Interviewer: The target is thioredoxin from Eubacteriales: MIEEIKNSEEFENEIKSNAIVFADFYATWCMPCKMMSGIIDEIAKEHQEVKFIKIDVDQNTELAIKYNVMSIPTMIIFKNGNTSKTFIGVTDKSEIIAEF

The starting minibinder is: NEEEYKYILFLNGYYESLEFLRKNKGEEAAEEFLEVMKGFDGDKEGYREAREKMKEFVKEVFA

The two are predicted to dock like this:
């Protein structure tokens, strides 16, 4: 299950509490985001060592701006609280897994 | 400002979604999207209404 982030405090708590976090910045009007969501669900089932979160940029606009999200979907992998890799647009499952 | 950010992000996403439909669902789906979104001419004043229409279209396509 991929956790919906409701505010910046929840986001920071997840980044700090988990060794590997996969964050999906999306919007409900974004069609490529829907395709990517299916791929992310598959990855999440296979990689329990990764905490998956999703952030609606319309509901969390300051957070999206902080991370310079200028196109969606944008996905960011955090390791031990630090940004490790950023993916922009629909991205193959294998490319994402390689960065865990 | 946040409203300017949301407008620009939506505008880019509108054109990206049109291209996505053409590539993945075909020209008929893209034409249906354009019909639903008619009235939106890329202006800042109309983007919130267009955003709501686009949300509904996405729900139907991915339902």
């Amino acid at each position: 299950m991929i956790e919906e982030i409701k505010n910046s405090e929840e986001f920071e708590n997840e980044i700090k509490s988990n060794a590997i976090v996969f964050a999906d910045f999306y919007a409900t009007w974004c069609m490529p985001c829907k395709m990517m969501s299916g791929i992310i669900d598959e990855i999440a089932k296979e990689h329990q060592e990764v905490k998956f979160i999703k952030i609606d940029v319309d509901q969390n606009t300051e957070l999206a701006i902080k991370y310079n999200v200028m196109s969606i979907p944008t996905m960011i992998i955090f390791k031990n609280g630090n940004t490790s890799k950023t993916f922009i647009g629909v991205t193959d499952k294998s490319e994402i897994i390689a960065e865990f | 400002n946040e409203e300017e950010y949301k407008y620009i992000l939506f505008l880019n996403g509108y054109y990206e979604s049109l291209e996505f439909l053409r590539k993945n669902k075909g020209e008929e789906a893209a034409e249906e999207f354009l019909e639903v979104m008619k009235g939106f001419d890329g202006d800042k004043e109309g983007y919130r209404e267009a955003r709501e229409k686009m949300k509904e279209f996405v729900k139907e396509v991915f339902a």

Designer: Every structure and binding effect here is computed, not measured.

Interviewer: Suppose the first round puts Y5R into the binder. What happens to binding?

Designer: Probably little, so the starting design remains the reference, our best so far. Like the tyrosine, Arg5 in helix 1 lies against the target's Thr61 and Ile65 and hydrogen-bonds to the Val69 backbone. It adds a bond to the target's Ala64 backbone, without evident benefit.

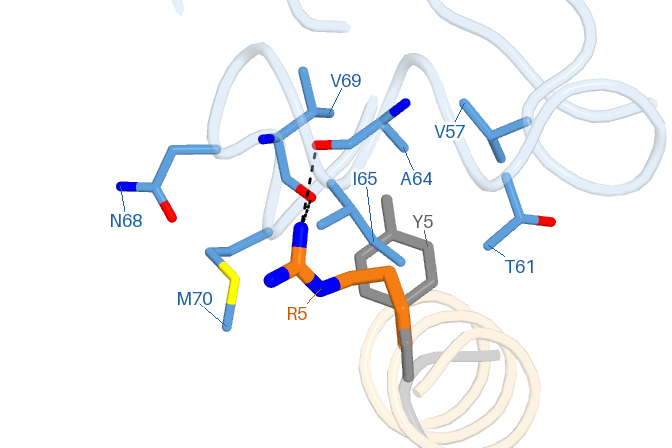
Y5R near target Thr61, Ala64, Ile65 and Val69, with the old side chain gray, the new one orange and target residues blue. Only one of the repeated predictions is pictured each time, with dashes for its possible hydrogen bonds; only those that persist from model to model count as bonds in the text.

Interviewer: Is Y5L+F10L+V58S worth pursuing?

Designer: Not for binding, which is predicted to stay about level. The leucines keep the aromatic residues' packing partners: target Thr61, Ala64 and Ile65 for position 5, and Trp29 for position 10. In helix 3, Ser58 only grazes the surface valine covers, but binder Val61 reaches target Met31, perhaps compensating.

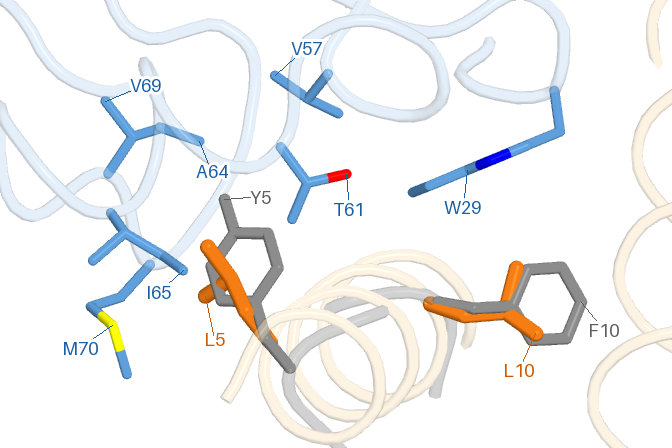
Y5L+F10L near target Trp29, Thr61, Ala64 and Ile65.

Interviewer: True or false: L9R binds less tightly than the reference.

Designer: True, in the prediction. The binder's Leu9 nestles among target Trp29, Val57, Met70, Ser71 and Ile72. Arginine keeps only Trp29 and Met70, and its new hydrogen bond to the Met70 backbone probably cannot repay putting a charge in this greasy patch.

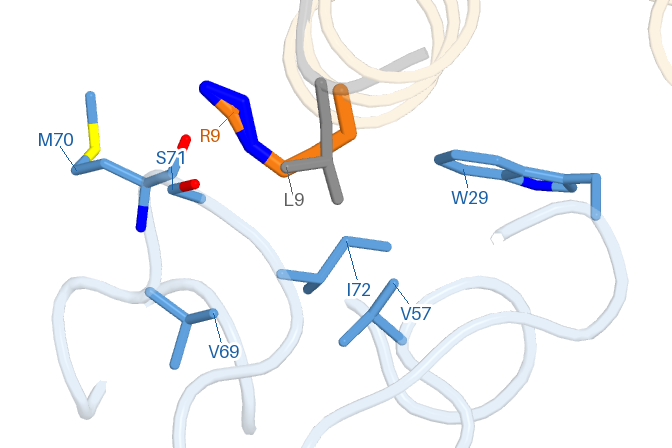
L9R near target Trp29, Val57, Met70 and Ile72.

Interviewer: What would Y5R+M54S+F62E do?

Designer: It would probably weaken binding greatly. Arg5 is neutral alone, so suspicion falls on helix 3. There, Ser54 trades packing against target Trp29 for a bond to its backbone, while Glu62 loses target Met31 and only brushes Lys34. Either loss of hydrophobic cover could be responsible.

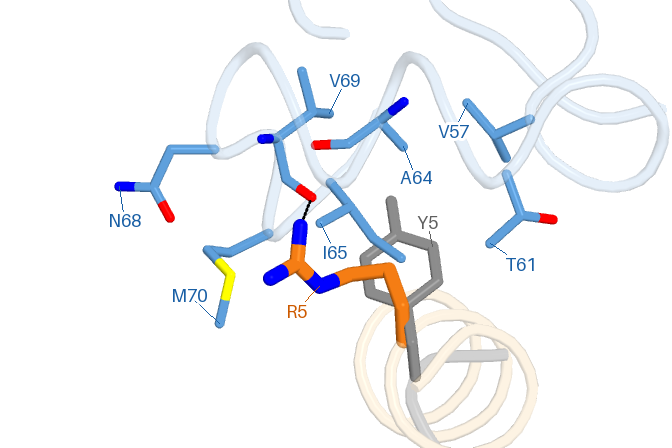
Y5R near target Thr61, Ile65, Val69 and Met70.

Interviewer: Does Y5K+R51K+V58S merit following up?

Designer: Not for affinity, which is modelled as about the same. The binder's Lys5 preserves the tyrosine's contacts, and Lys51 in helix 3 retains arginine's contact with target Trp29 and salt bridge to Asp58. Our smaller Ser58 gives up Trp29 but still meets target Met31 and Lys34.

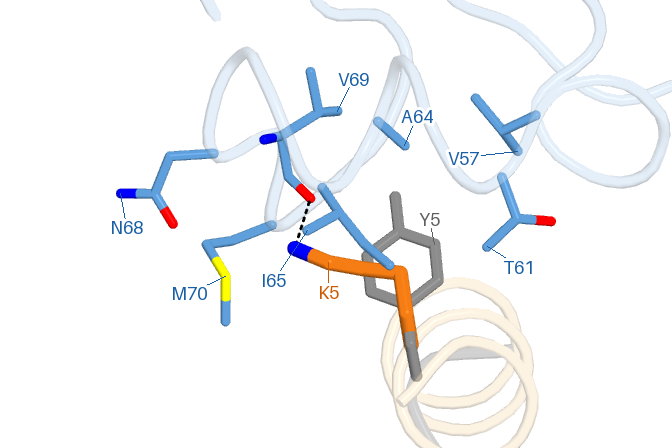
Y5K near target Thr61, Ala64, Ile65 and Val69.

Interviewer: True or false: L21I loosens binding.

Designer: False; computed binding is roughly equal. Either isomer rests against target Met31 from helix 1, so the change in branching seems tolerated.

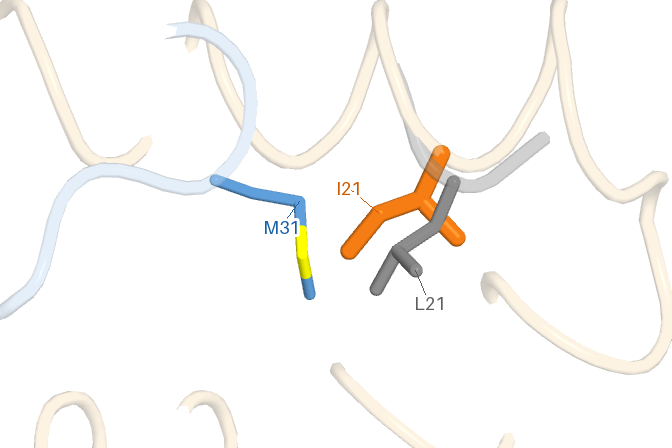
L21I beside target Met31.

Interviewer: Suppose we introduce G13V+R51K+V58A. What happens?

Designer: Binding likely improves, and this becomes the reference. In helix 1, Gly13 has no side chain and hardly reaches target Trp29, whereas valine meets both Trp29 and Ile72. Our Lys51 keeps the salt bridge, and Ala58 keeps target Met31 and Lys34 while losing Trp29. Filling the gap at position 13 is a plausible cause, though that swap isn't isolated.

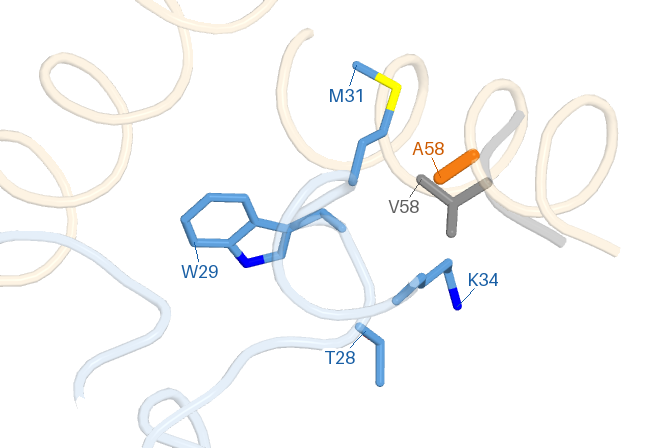
V58A near target Thr28, Trp29, Met31 and Lys34.

Interviewer: Is E16D+K55R+K59E worth adding?

Designer: Not for binding; the prediction hardly moves. The binder's Asp16 hydrogen-bonds to target Ser71, which glutamate only skims, but Arg55 loses lysine's contact with target Thr28 while keeping Trp29. Binder position 59 has no lasting contact with either charge.

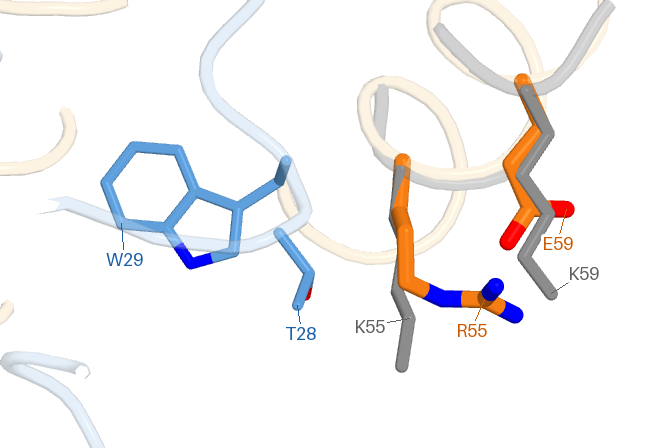
K55R+K59E with target Thr28 and Trp29.

Interviewer: True or false: E3D+K55R+F62M binds less tightly than the reference.

Designer: False; it is predicted to bind more tightly, and all three swaps carry forward. This time our Arg55 hydrogen-bonds to target Thr28. Flexible Met62 keeps phenylalanine's partners, target Met31 and Lys34, and adds Met35. Binder position 3 stays off the interface. Either new contact could help, but they arrive together.

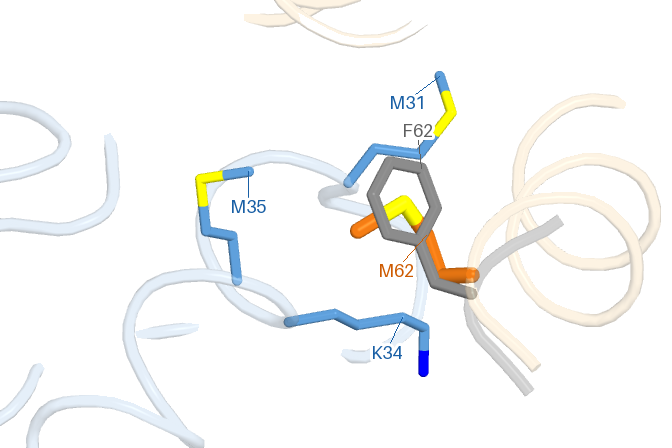
F62M near target Met31, Lys34 and Met35.

Interviewer: How would binding respond to V13A+F20Y+M62L?

Designer: It would probably fall sharply. Shrinking binder Val13 loses target Cys30 and Ile72. Also in helix 1, Tyr20 leaves target Met31 and Pro32 and picks up Val90, while our Leu62 loses Met31 too. Several hydrophobic contacts go at once, so this round cannot apportion blame.

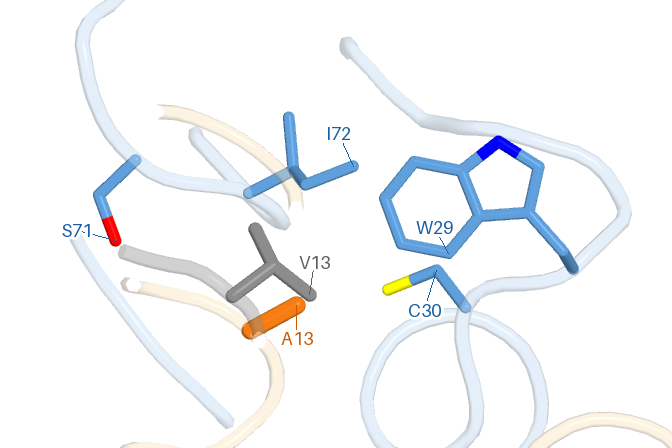
V13A near target Trp29, Cys30 and Ile72.

Interviewer: Is S17T worth pursuing?

Designer: No, it is predicted to bind far worse. Ser17 in helix 1 lightly touches target Met31 and Pro32, and threonine sits more fully against Met31. The contacts don't explain the drop; perhaps there is too little room for a branched side chain.

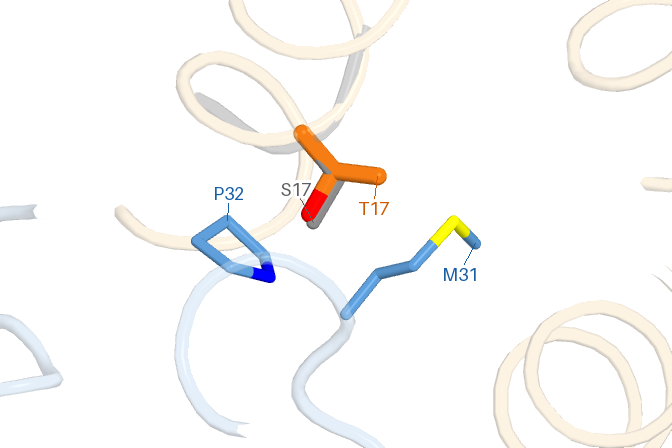
S17T near target Met31 and Pro32.

Interviewer: True or false: I8L+L21W+A58W weakens binding.

Designer: True, and by a large predicted margin. Binder position 8 loses target Met70. Both tryptophans touch target Met31, and Trp58 adds packing and a backbone hydrogen bond with target Trp29. Yet our Phe33 and Phe57 lose Met31, and our Asn24 loses target Met35, suggesting that the bulky rings displace their neighbours.

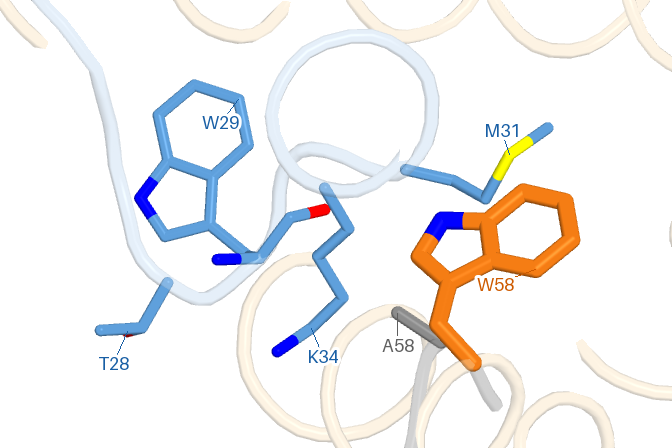
A58W near target Trp29, Met31 and Lys34.

Interviewer: Suppose F20Y goes in alone. What then?

Designer: Binding would probably be much weaker. The binder's Phe20 covers target Met31, Pro32 and Met35. Tyrosine keeps the methionines but exchanges Pro32 for Val90, and our Asn24 again loses Met35. The polar hydroxyl may shift the ring out of a snug nonpolar seat.

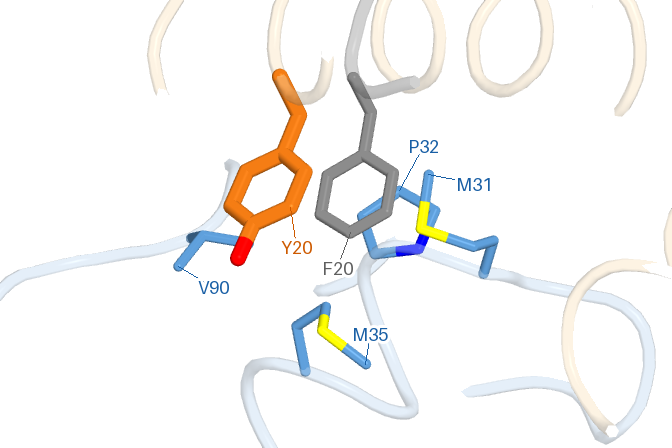
F20Y near target Met31, Pro32, Met35 and Val90.

Interviewer: Is there a case for K6N+E16L+M54V?

Designer: No, modelled binding is worse. Our Asn6 scarcely reaches target Thr61, where lysine packs, and Leu16 cannot make the hydrogen bond that Glu16 forms with target Ser71 in this reference. Our Val54 still touches target Trp29, with a shorter side chain. Any of these could contribute.

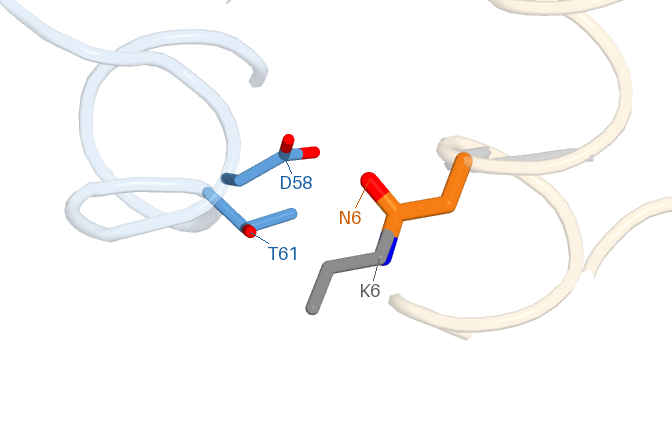
K6N near target Asp58 and Thr61.

Interviewer: True or false: F40W binds less tightly.

Designer: False; it is expected to bind more tightly and becomes the reference. Position 40 lies in a binder loop, where neither ring has a steady target contact. Elsewhere, our Lys6 gains a bond to the backbone of target Asp58, and our Val61 meets target Met31. The effect may be indirect, through the binder's fold, but the contacts don't establish that.

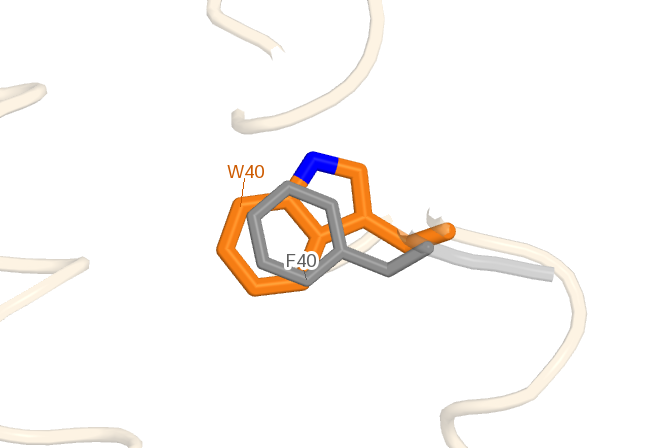
F40W, with no target residue close enough to be drawn.

Interviewer: What would S17T do on this reference?

Designer: It would probably weaken binding. Threonine again leans on target Met31, and here our Val61 loses that residue. Setbacks on two backgrounds suggest that the smaller serine fits better.

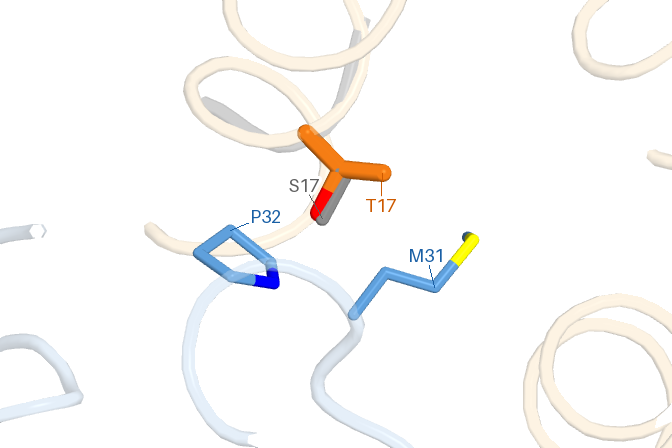
S17T beside target Met31 and Pro32.

Interviewer: Is E2I worth taking up?

Designer: Not for binding, which is predicted to be essentially unchanged. At the start of helix 1, isoleucine keeps target Thr61 and replaces a like-charge encounter with target Glu62 by packing. Our Lys6 loses its backbone bond to target Asp58, possibly offsetting any gain.

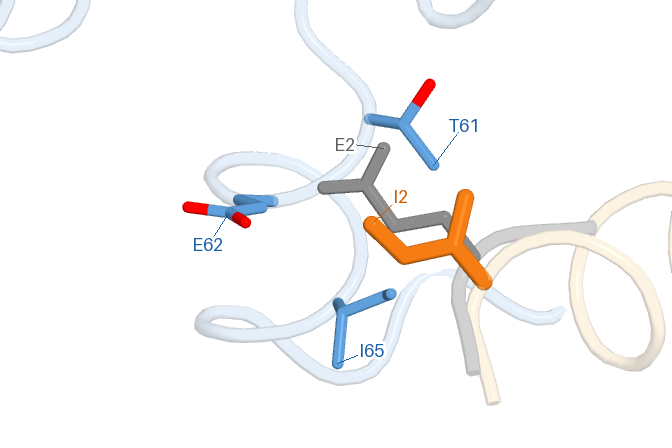
E2I near target Thr61, Glu62 and Ile65.

Interviewer: Which design comes out best overall?

Designer: The one carrying E3D+G13V+F40W+R51K+K55R+V58A+F62M, with a confidently modelled interface and far better predicted binding than the start: NEDEYKYILFLNVYYESLEFLRKNKGEEAAEEFLEVMKGWDGDKEGYREAKEKMREFAKEVMA

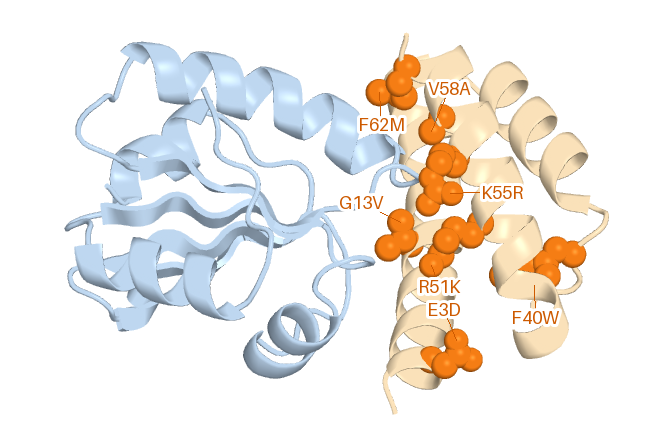
The final complex, with the target pale blue, the binder pale orange and side chains that differ from the start as orange spheres.

Interviewer: What does this target want from a binder?

Designer: The predictions favor closely fitted hydrophobic cover over its Trp29, Met31, Pro32, Met35 and Ile72. On binder helix 1, that means leucine at 9, phenylalanine at 20 and probably valine at 13, with a small serine at 17. On helix 3, methionines at 54 and 62 and a small residue at 58 look suitable, though that evidence comes from combined swaps. Away from the interface, tryptophan is favored at 40.

Around this core, the best model pairs binder Lys6 and Lys51 with target Asp58, Glu16 with target Ser71, and Arg55 with target Thr28. Binder positions 2 and 5 appear forgiving. The predictions argue against arginine at 9, threonine at 17 and tyrosine at 20 and, less certainly, against polar replacements at 54 and 62 or large rings at 21 and 58.